The target is a polyketide cyclase/dehydrase from Actinomycetes.

Target sequence: MAYEISDSVTVHAAPSKVFDLVSDVTRTGEWSAQCYRAEWDSDDRGEGATFTGHNRRGEREWSTVSEVVSARPGQEFSWRVTSSGTRWGFRMEPVNRREDATVLTEFTAFTEEGEAYFQQKFGDDAPAQEADRRDAATYGITETLQSIKEILEG

Starting minibinder sequence: MEELSEEERRRREEEIRERKEELEREGRKYLREWLKYARKQAENPSEENKRKMRELAERMIAIANQLKELDPRESEYADDFSNEAIISLKRN

A model of the two together, with the target as the first chain:
Amino acid sequence: MAYEISDSVTVHAAPSKVFDLVSDVTRTGEWSAQCYRAEWDSDDRGEGATFTGHNRRGEREWSTVSEVVSARPGQEFSWRVTSSGTRWGFRMEPVNRREDATVLTEFTAFTEEGEAYFQQKFGDDAPAQEADRRDAATYGITETLQSIKEILEG
Amino acid sequence: MEELSEEERRRREEEIRERKEELEREGRKYLREWLKYARKQAENPSEENKRKMRELAERMIAIANQLKELDPRESEYADDFSNEAIISLKRN
């Protein structure tokens, strides 16, 4: 089943400062509930650049390659996981006309491409695997946003 | 005696790990190039871009297959190198 999940937090930092943090994938381990280490695959940055994430949840460890699909300073940093097409990202909106505060949103979108991939990979277990990912994303987004808020406001 | 057996096991595991890392580096390189050509093809289709994408796709699929032989349980990472290429080849 396709889904979109998001959550938001207000951060007392300018949208450009929030962007500079969340677009540095090498710092992902400081806030991500699952990704403990990430690195850029080359010197490329911005849209079209790829990075590798290394993840852990409980006893499960896995790696992913992602392509940056949007890198708009102070507005959006988002990527897609190249195996499933699942999109993840951050959006930033200034609070009113202030440059000193941001509504930071983290979102994920799991689409028909991902459903096809999970069906091919997991067969009859695909619904359970999808539900597990959706539940993990729901809890992980909220924790990630709080961690980013603490880093930027600390 | 058991230390020698443990040492031999560690060496085999290291060799497999090193080979995986080499394949993964190659796979990431080919994937990045394939993605660049895919964007160029989407903006301005050409037979040269299609030929480059096919060449890279074949290499990425070979990398993914080798990774799955080395560690069948970690197939998700291998799929990152090949899934888009396989889909693209089926459409064309």
């Amino acid at each position: 089943m396709a889904y979109e999940i998001s959550d938001s937090v207000t951060v007392h930092a300018a949208p450009s400062k929030v962007f500079d943090l969340v677009s540095d994938v090498t710092r992902t381990g400081e806030w991500s509930a699952q990704c403990y280490r990430a690195e850029w695959d080359s010197d490329d940055r911005g849209e079209g650049a790829t990075f590798t994430g290394h993840n852990r949840r409980g006893e499960r460890e896995w790696s992913t390659v992602s392509e940056v699909v949007s890198a708009r300073p102070g507005q959006e940093f988002s990527w897609r996981v190249t195996s499933s097409g699942t999109r993840w990202g951050f959006r930033m909106e200034p609070v009113n006309r202030r440059e000193d505060a941001t509504v930071l949103t983290e979102f994920t979108a799991f689409t028909e491409e991902g459903e096809a991939y999970f069906q091919q990979k997991f067969g009859d277990d695909a619904p359970a695997q999808e539900a597990d990912r959706r539940d993990a994303a729901t809890y992980g987004i909220t924790e990630t946003l709080q961690s980013i808020k603490e880093i930027l406001e600390g | 005696m058991e230390e020698l057996s443990e040492e031999e096991r560690r060496r085999r595991e290291e060799e497999i790990r090193e080979r995986k890392e080499e394949l993964e580096r190659e796979g990431r390189k080919y994937l990045r190039e394939w993605l660049k050509y895919a964007r160029k093809q989407a903006e301005n289709p050409s037979e040269e871009n299609k030929r480059k994408m096919r060449e890279l796709a074949e290499r990425m699929i070979a990398i993914a297959n080798q990774l799955k032989e080395l560690d069948p349980r970690e197939s998700e990472y291998a799929d990152d190198f090949s899934n888009e290429a396989i889909i693209s080849l089926k459409r064309n």

All structures and outcomes here are computed by a model, and none has been measured in an experiment.

Variant 1 makes two substitutions in the binder, p.Glu74Asp and p.Asp80Asn. Glu74, in a loop, has no steady target contact. Asp80, in helix 3, sits against target Thr64, Val65 and Ser83 and hydrogen-bonds to Val65, Thr82 and Ser83. Put simply, the pair is predicted to make the binder stick more tightly, and it becomes the best design so far. Asp74 stays out of contact. Asn80 bonds to Thr82 and to the backbone of target Ser63 and Val65, while binder Tyr77 leaves target Thr52. An amide, able both to donate and to accept hydrogen bonds, may suit this exposed backbone, though neither substitution is tested alone.

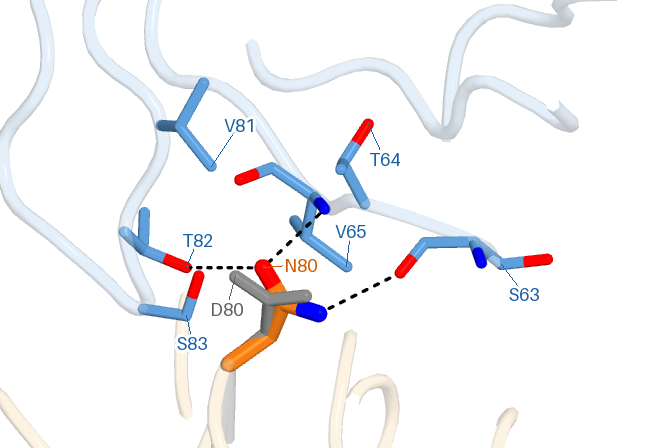
Close-up of p.Asp80Asn with target Ser63, Val65 and Thr82, showing the old side chain in gray, the new in orange and target residues in blue. Only one of the repeated predictions is pictured each time, with dashes for its possible hydrogen bonds; the text goes by what most predictions agree on, which may be fewer bonds.

Variant 2 adds p.Leu35Phe and p.Asp79Ser. Leu35, in helix 1, rests on target Glu67. Asp79, in helix 3, lies against target Tyr117, hydrogen-bonds to it and forms a salt bridge with Lys121. Relative to the best design so far, the pair is likely very detrimental to binding and is dropped. The model cannot place the binder reliably. Added bulk at 35 or lost charge at 79 could be responsible.

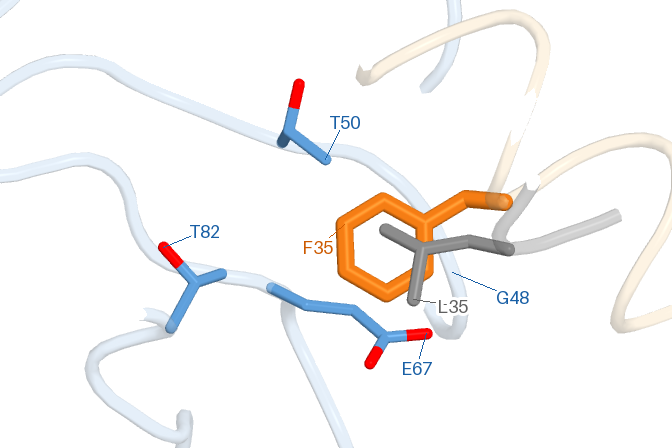
Close-up of p.Leu35Phe with target Thr50, Glu67 and Thr82.

Variant 3 tries p.Arg39Ile in helix 1, where the arginine only grazes target Gly48 and Glu67. This binder underperforms the best design so far in predicted binding and is set aside. Ile39 makes no lasting contact. Even a loosely placed positive charge may help near Glu67.

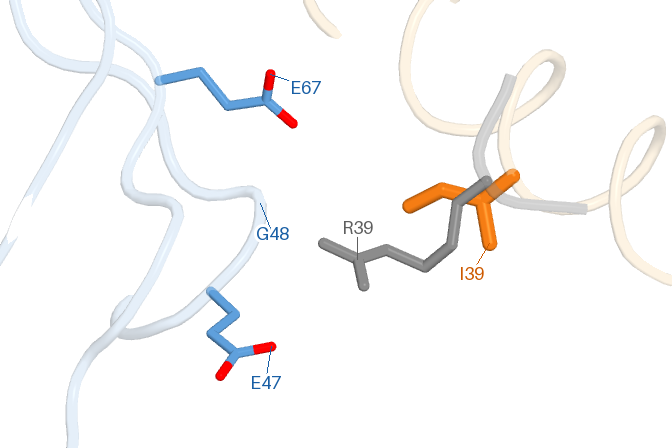
Close-up of p.Arg39Ile with target Glu47, Gly48 and Glu67.

Variant 4, p.Asn80Ile, replaces the amide that bonds to the backbone of target Ser63 and Val65. The substitution sharply weakens predicted affinity, so Asn80 stays. No dependable binding arrangement emerges. Isoleucine's side chain cannot hydrogen-bond and would probably leave the target's polar groups covered but unpartnered.

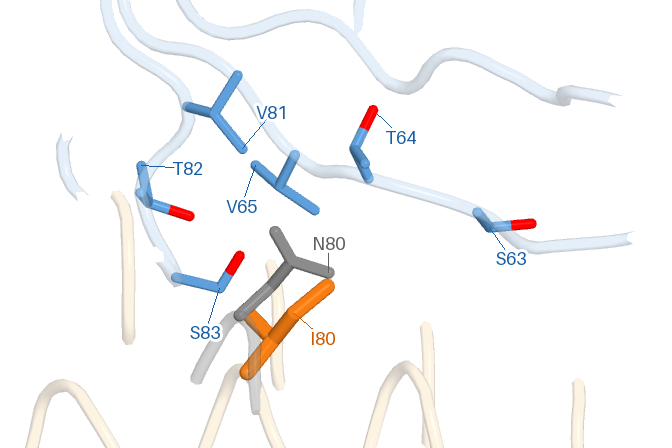
Close-up of p.Asn80Ile with target Ser63, Thr64, Val65 and Thr82.

Variant 5 combines p.Leu35Asn and p.Arg39Lys, changing the leucine that leans on target Glu67 and the arginine that brushes it. Relative to the best design so far, this is a much poorer predicted binder, and it is discarded. Its placement is uncertain. Lysine keeps the charge, which casts some suspicion on the loss of leucine's nonpolar surface, but the effects cannot be separated.

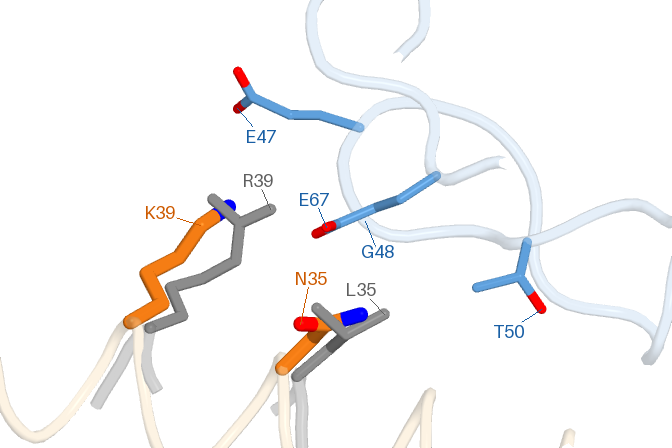
Close-up of p.Leu35Asn and p.Arg39Lys with target Gly48, Thr50 and Glu67.

Variant 6 is p.Arg32His, in helix 1. Arg32 hydrogen-bonds to the backbone of target Asp41 and lies along Asp41, Ser42 and Thr50. In short, the binder is expected to stick far less tightly, and Arg32 is retained. His32 touches and bonds to target Ser42 and Asp44, giving up Asp41 and Thr50. The short ring apparently cannot stand in for arginine's long chain and broad guanidinium tip.

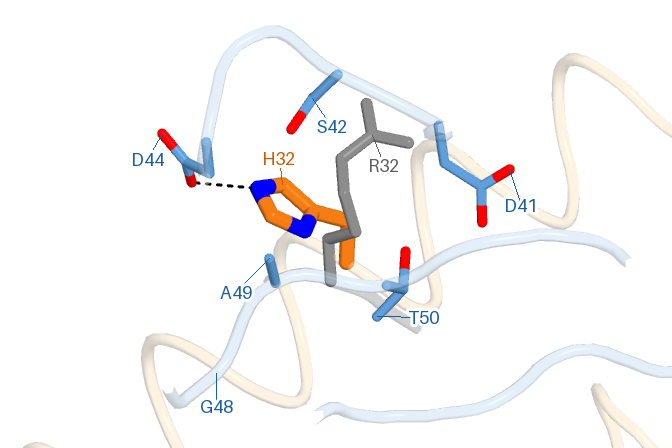
Close-up of p.Arg32His with target Asp41, Ser42, Asp44 and Thr50.

Variant 7, p.Asn80Met, again changes the residue nestled against target Thr64 and Val65. It is likely highly detrimental to binding and is not kept. The model finds no convincing complex. Methionine is flexible and unbranched, so its result alongside isoleucine's suggests that the missing amide matters more than any one nonpolar shape.

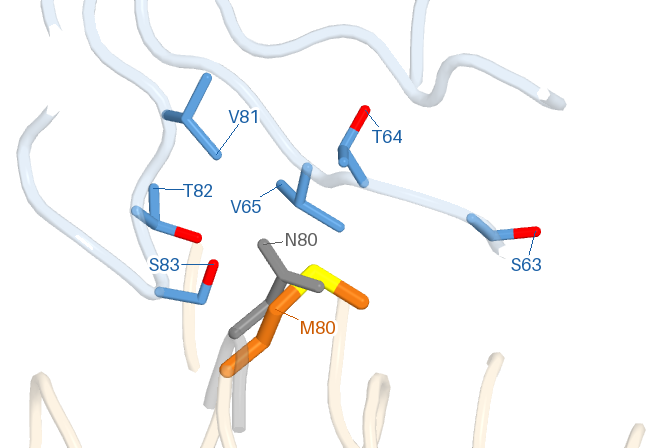
Close-up of p.Asn80Met with target Ser63, Thr64, Val65 and Thr82.

Variant 8 pairs p.Arg28Pro with p.Asn80Lys. Arg28, in helix 1, touches target Asp41 and forms a salt bridge with it, and Asn80 bonds to target Ser63, Val65 and Thr82. The binder carrying both falls far short of the best design so far in predicted binding and is dropped. It has no well-defined position on the target. Proline removes the charge and may distort the helix, while lysine may be too long for asparagine's site.

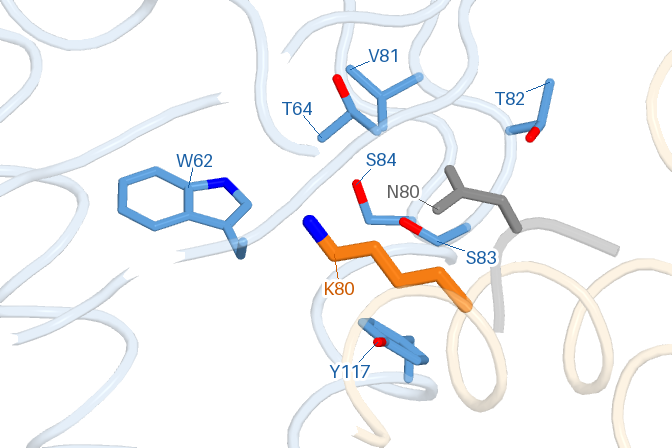
Close-up of p.Asn80Lys, with the variant laid onto the earlier design's pose, near target Thr64, Thr82 and Ser83.

Variant 9 carries p.Asp79Asn and p.Phe81His, both in helix 3. Asp79 engages target Tyr117 and Lys121, and Phe81 rests on target Val65. The pair greatly weakens computed affinity and is not carried forward. The binding geometry is unresolved. Losing a salt bridge or making a hydrophobic contact more polar could each contribute.

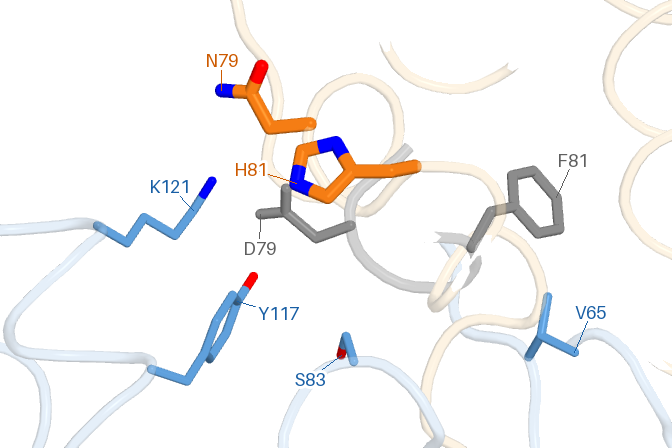
Close-up of p.Asp79Asn and p.Phe81His, overlaid on the earlier design's pose, with target Val65, Tyr117 and Lys121.

Variant 10 introduces p.Arg39Leu and p.Glu76Gln. Arg39 skims target Gly48 and Glu67, while Glu76, in helix 3, forms a salt bridge with target Arg60 and lies against Trp62. Compared with the best design so far, this is a far poorer binder in the model, and it is set aside. No trustworthy placement is found. Each substitution removes a charge near an opposite one on the target. The milder result of p.Arg39Ile hints that Glu76 matters, without isolating it.

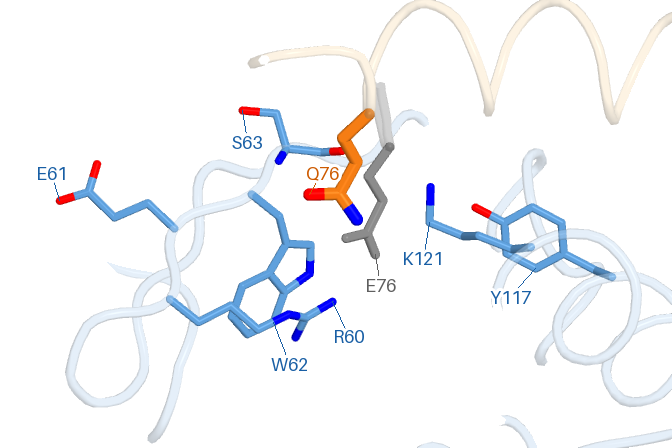
Close-up of p.Glu76Gln, overlaid on the earlier design's pose, with target Arg60, Trp62 and Lys121.

Variant 11 makes p.Arg32Lys and p.Glu84Arg. Arg32 holds the backbone of target Asp41. Glu84, in a loop, forms a salt bridge with target Arg80, touches Thr82 and sits near the like-charged Glu113. Simply put, the binder is predicted to stick much less tightly, and neither substitution is kept. Lys32 bonds to target Ser42 and pairs with Asp44, while Arg84 pairs with target Glu113 but now faces the positive Arg80. Binder Glu76 gains contact with target Lys121, and binder Tyr77 and Phe81 both leave target Val65. The new salt bridges seem not to make up for the lost packing and the lost Asp41 bond.

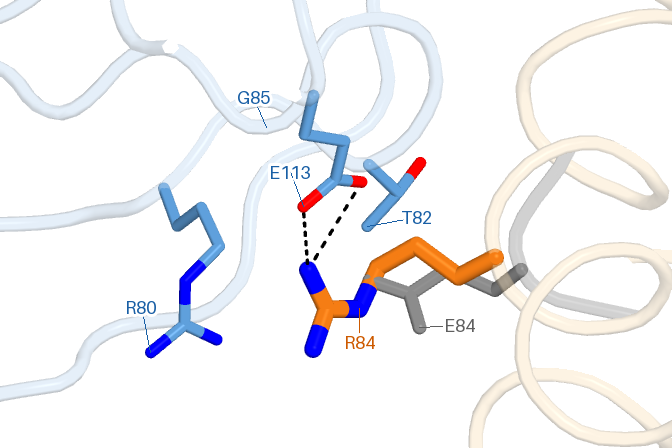
Close-up of p.Glu84Arg with target Arg80, Thr82 and Glu113.

Variant 12 tests p.Asp79Asn alone, at the aspartate that links target Tyr117 and Lys121. It is likely strongly detrimental to binding, and Asp79 stays. Asn79 makes only glancing contact with target Ser83 and Tyr117. Target Lys121 loses its hydrogen bond to binder Ser75 and pairs with binder Glu76, and binder Phe81 slips off target Val65. Since the two side chains are similar in size, the negative charge appears to be what counts. This substitution could by itself account for variant 9.

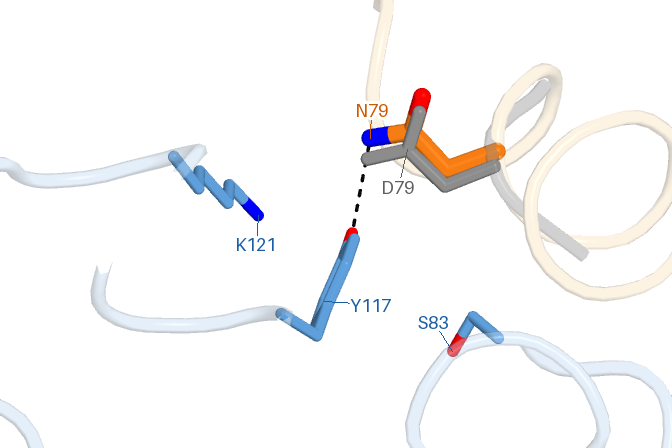
Close-up of p.Asp79Asn with target Ser83, Tyr117 and Lys121.

Variant 13 is p.Asn83Asp, in the loop after helix 3. Binder Asn83 touches target Ser83 and hydrogen-bonds to its backbone. This binder greatly underperforms the best design so far in computed binding and is discarded. The model settles on no reliable complex. Aspartate lacks the amide's hydrogen-bond donor and brings negative charge toward target Glu113, either of which might explain the result.

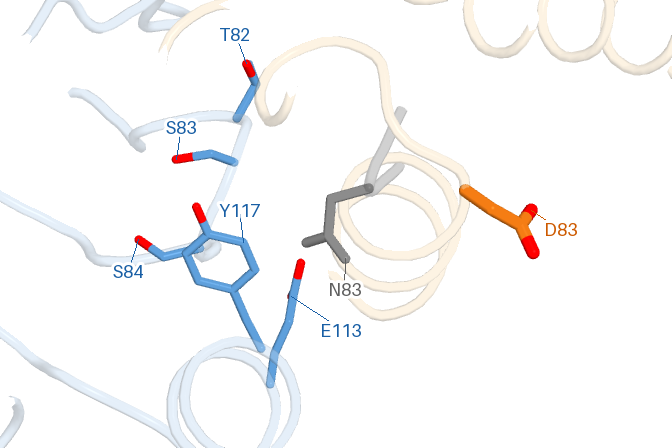
Close-up of p.Asn83Asp, overlaid on the earlier design's pose, with target Ser83, Glu113 and Tyr117.

Variant 14 combines p.Asn80His and p.Asn83Lys. The binder's Asn80 bonds to the backbone of target Ser63 and Val65, and its Asn83 to that of target Ser83. The pair weakens predicted affinity substantially and is dropped. His80 bonds to target Val65, Thr82 and Ser83 but not Ser63, and Lys83 pairs with target Glu113 while approaching the like-charged Arg80. The whole binder shifts. Its Arg28 trades target Asp41 for Glu39, its Arg39 reaches target Asp44, and its Leu31 leaves target Thr82. The larger side chains may push it out of register.

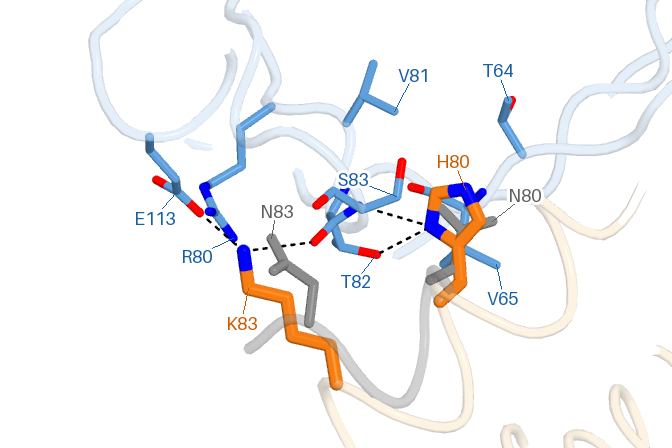
Close-up of p.Asn80His and p.Asn83Lys with target Val65, Arg80, Ser83 and Glu113.

Variant 15 joins p.Asp79Ser with p.Glu84Asp. Asp79 pairs with target Lys121, and Glu84 with target Arg80. Relative to the best design so far, the result is a much poorer predicted binder, and it is not kept. Its position on the target is undetermined. Given variant 12, the lost charge at 79 is a plausible cause, so little can be said about shortening Glu84.

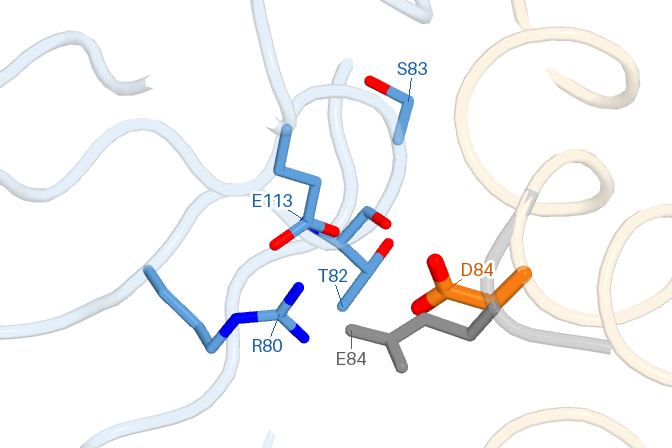
Close-up of p.Glu84Asp with target Arg80, Thr82 and Glu113.

Variant 16 tries p.Ser75Gly and p.Glu84Ala. Ser75, in helix 3, hydrogen-bonds to target Lys121, and Glu84 contacts target Arg80 and Thr82. Put simply, the binder is expected to stick less tightly, and the pair is set aside. Neither new residue keeps a steady contact, and binder Phe81 loses target Val65. The missing polar contacts may be responsible, and glycine may also loosen the helix.

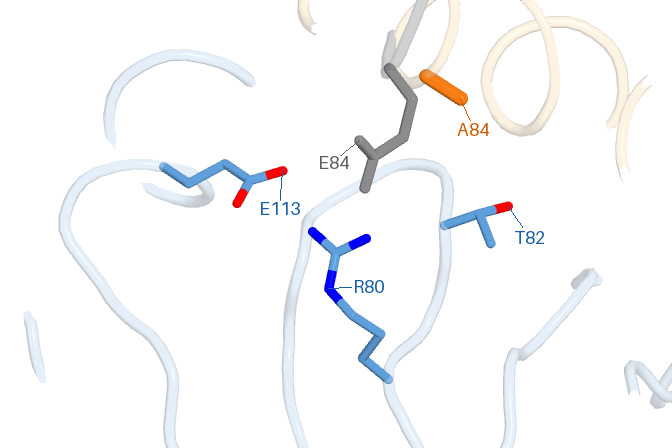
Close-up of p.Glu84Ala with target Arg80, Thr82 and Glu113.

Variant 17 is p.Tyr77Ser, in helix 3, where the tyrosine lies on target Ser63 and Val65. It is likely beneficial for binding and becomes the best design so far. Ser77 hydrogen-bonds to both the backbone and the side chain of target Ser63. Binder Arg28 now reaches target Val65, and binder Asp74 meets target Trp62. Binder Asn80 gives up its side-chain bond to target Thr82, and binder Glu84 is no longer close to target Glu113. Replacing the bulky ring with a small hydroxyl may let the binder settle closer to the target strand.

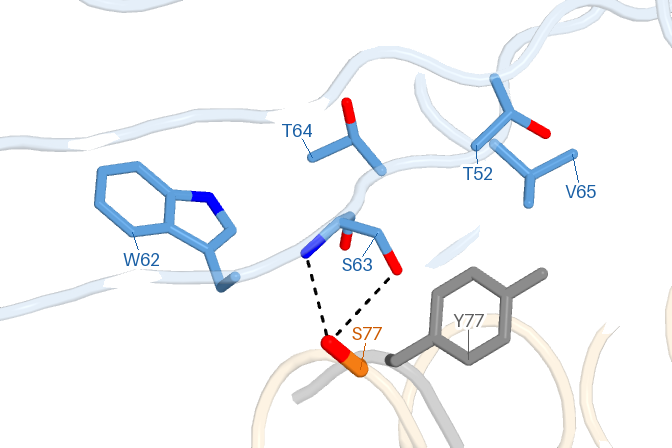
Close-up of p.Tyr77Ser with target Trp62, Ser63 and Val65.

The best design overall carries p.Glu74Asp, p.Tyr77Ser and p.Asp80Asn. It is predicted to bind far better than the starting design, with a confidently modelled interface.

Final sequence: MEELSEEERRRREEEIRERKEELEREGRKYLREWLKYARKQAENPSEENKRKMRELAERMIAIANQLKELDPRDSESADNFSNEAIISLKRN

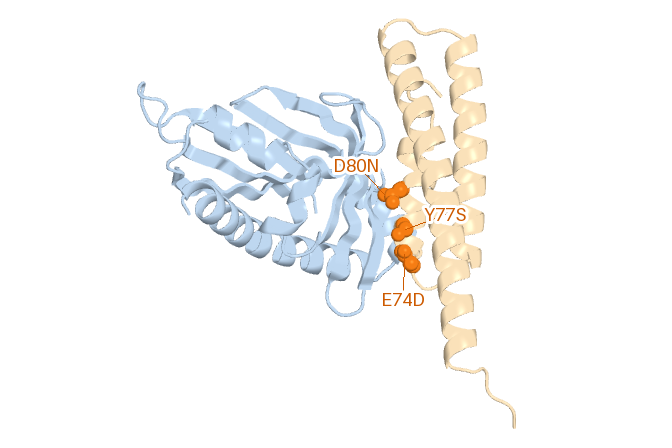
The whole final complex, with the target in pale blue, the binder in pale orange and side chains that differ from the start as orange spheres.

The predictions favor a binder that meets the target strand from Ser63 to Val65 with small polar side chains, namely serine at 77 and asparagine at 80. Asparagine is also preferred at binder position 83, against the backbone of target Ser83. Around these, the favored design matches charges. Its Asp79 pairs with target Lys121 and bonds to Tyr117, its Glu76 pairs with target Arg60 and Arg133, and its Ser75 adds a hydrogen bond to Lys121.

On helix 1, the predictions favor arginine at 32 for the backbone of target Asp41 and at 39 for target Glu67. Binder Arg28 also pairs with Asp41, and binder Leu31, Leu35 and Phe81 supply nonpolar packing around target Val65, Glu67 and Thr82, though none of these is tested alone. Binder Glu84 has no steady contact in the final model, so its role is unsettled.

The predictions argue against nonpolar or larger residues at binder position 80, a neutral residue at 79, aspartate at 83 and shorter replacements for Arg32. They also caution against reading a new salt bridge as progress, since the variants that gain one while losing established contacts all fare much worse.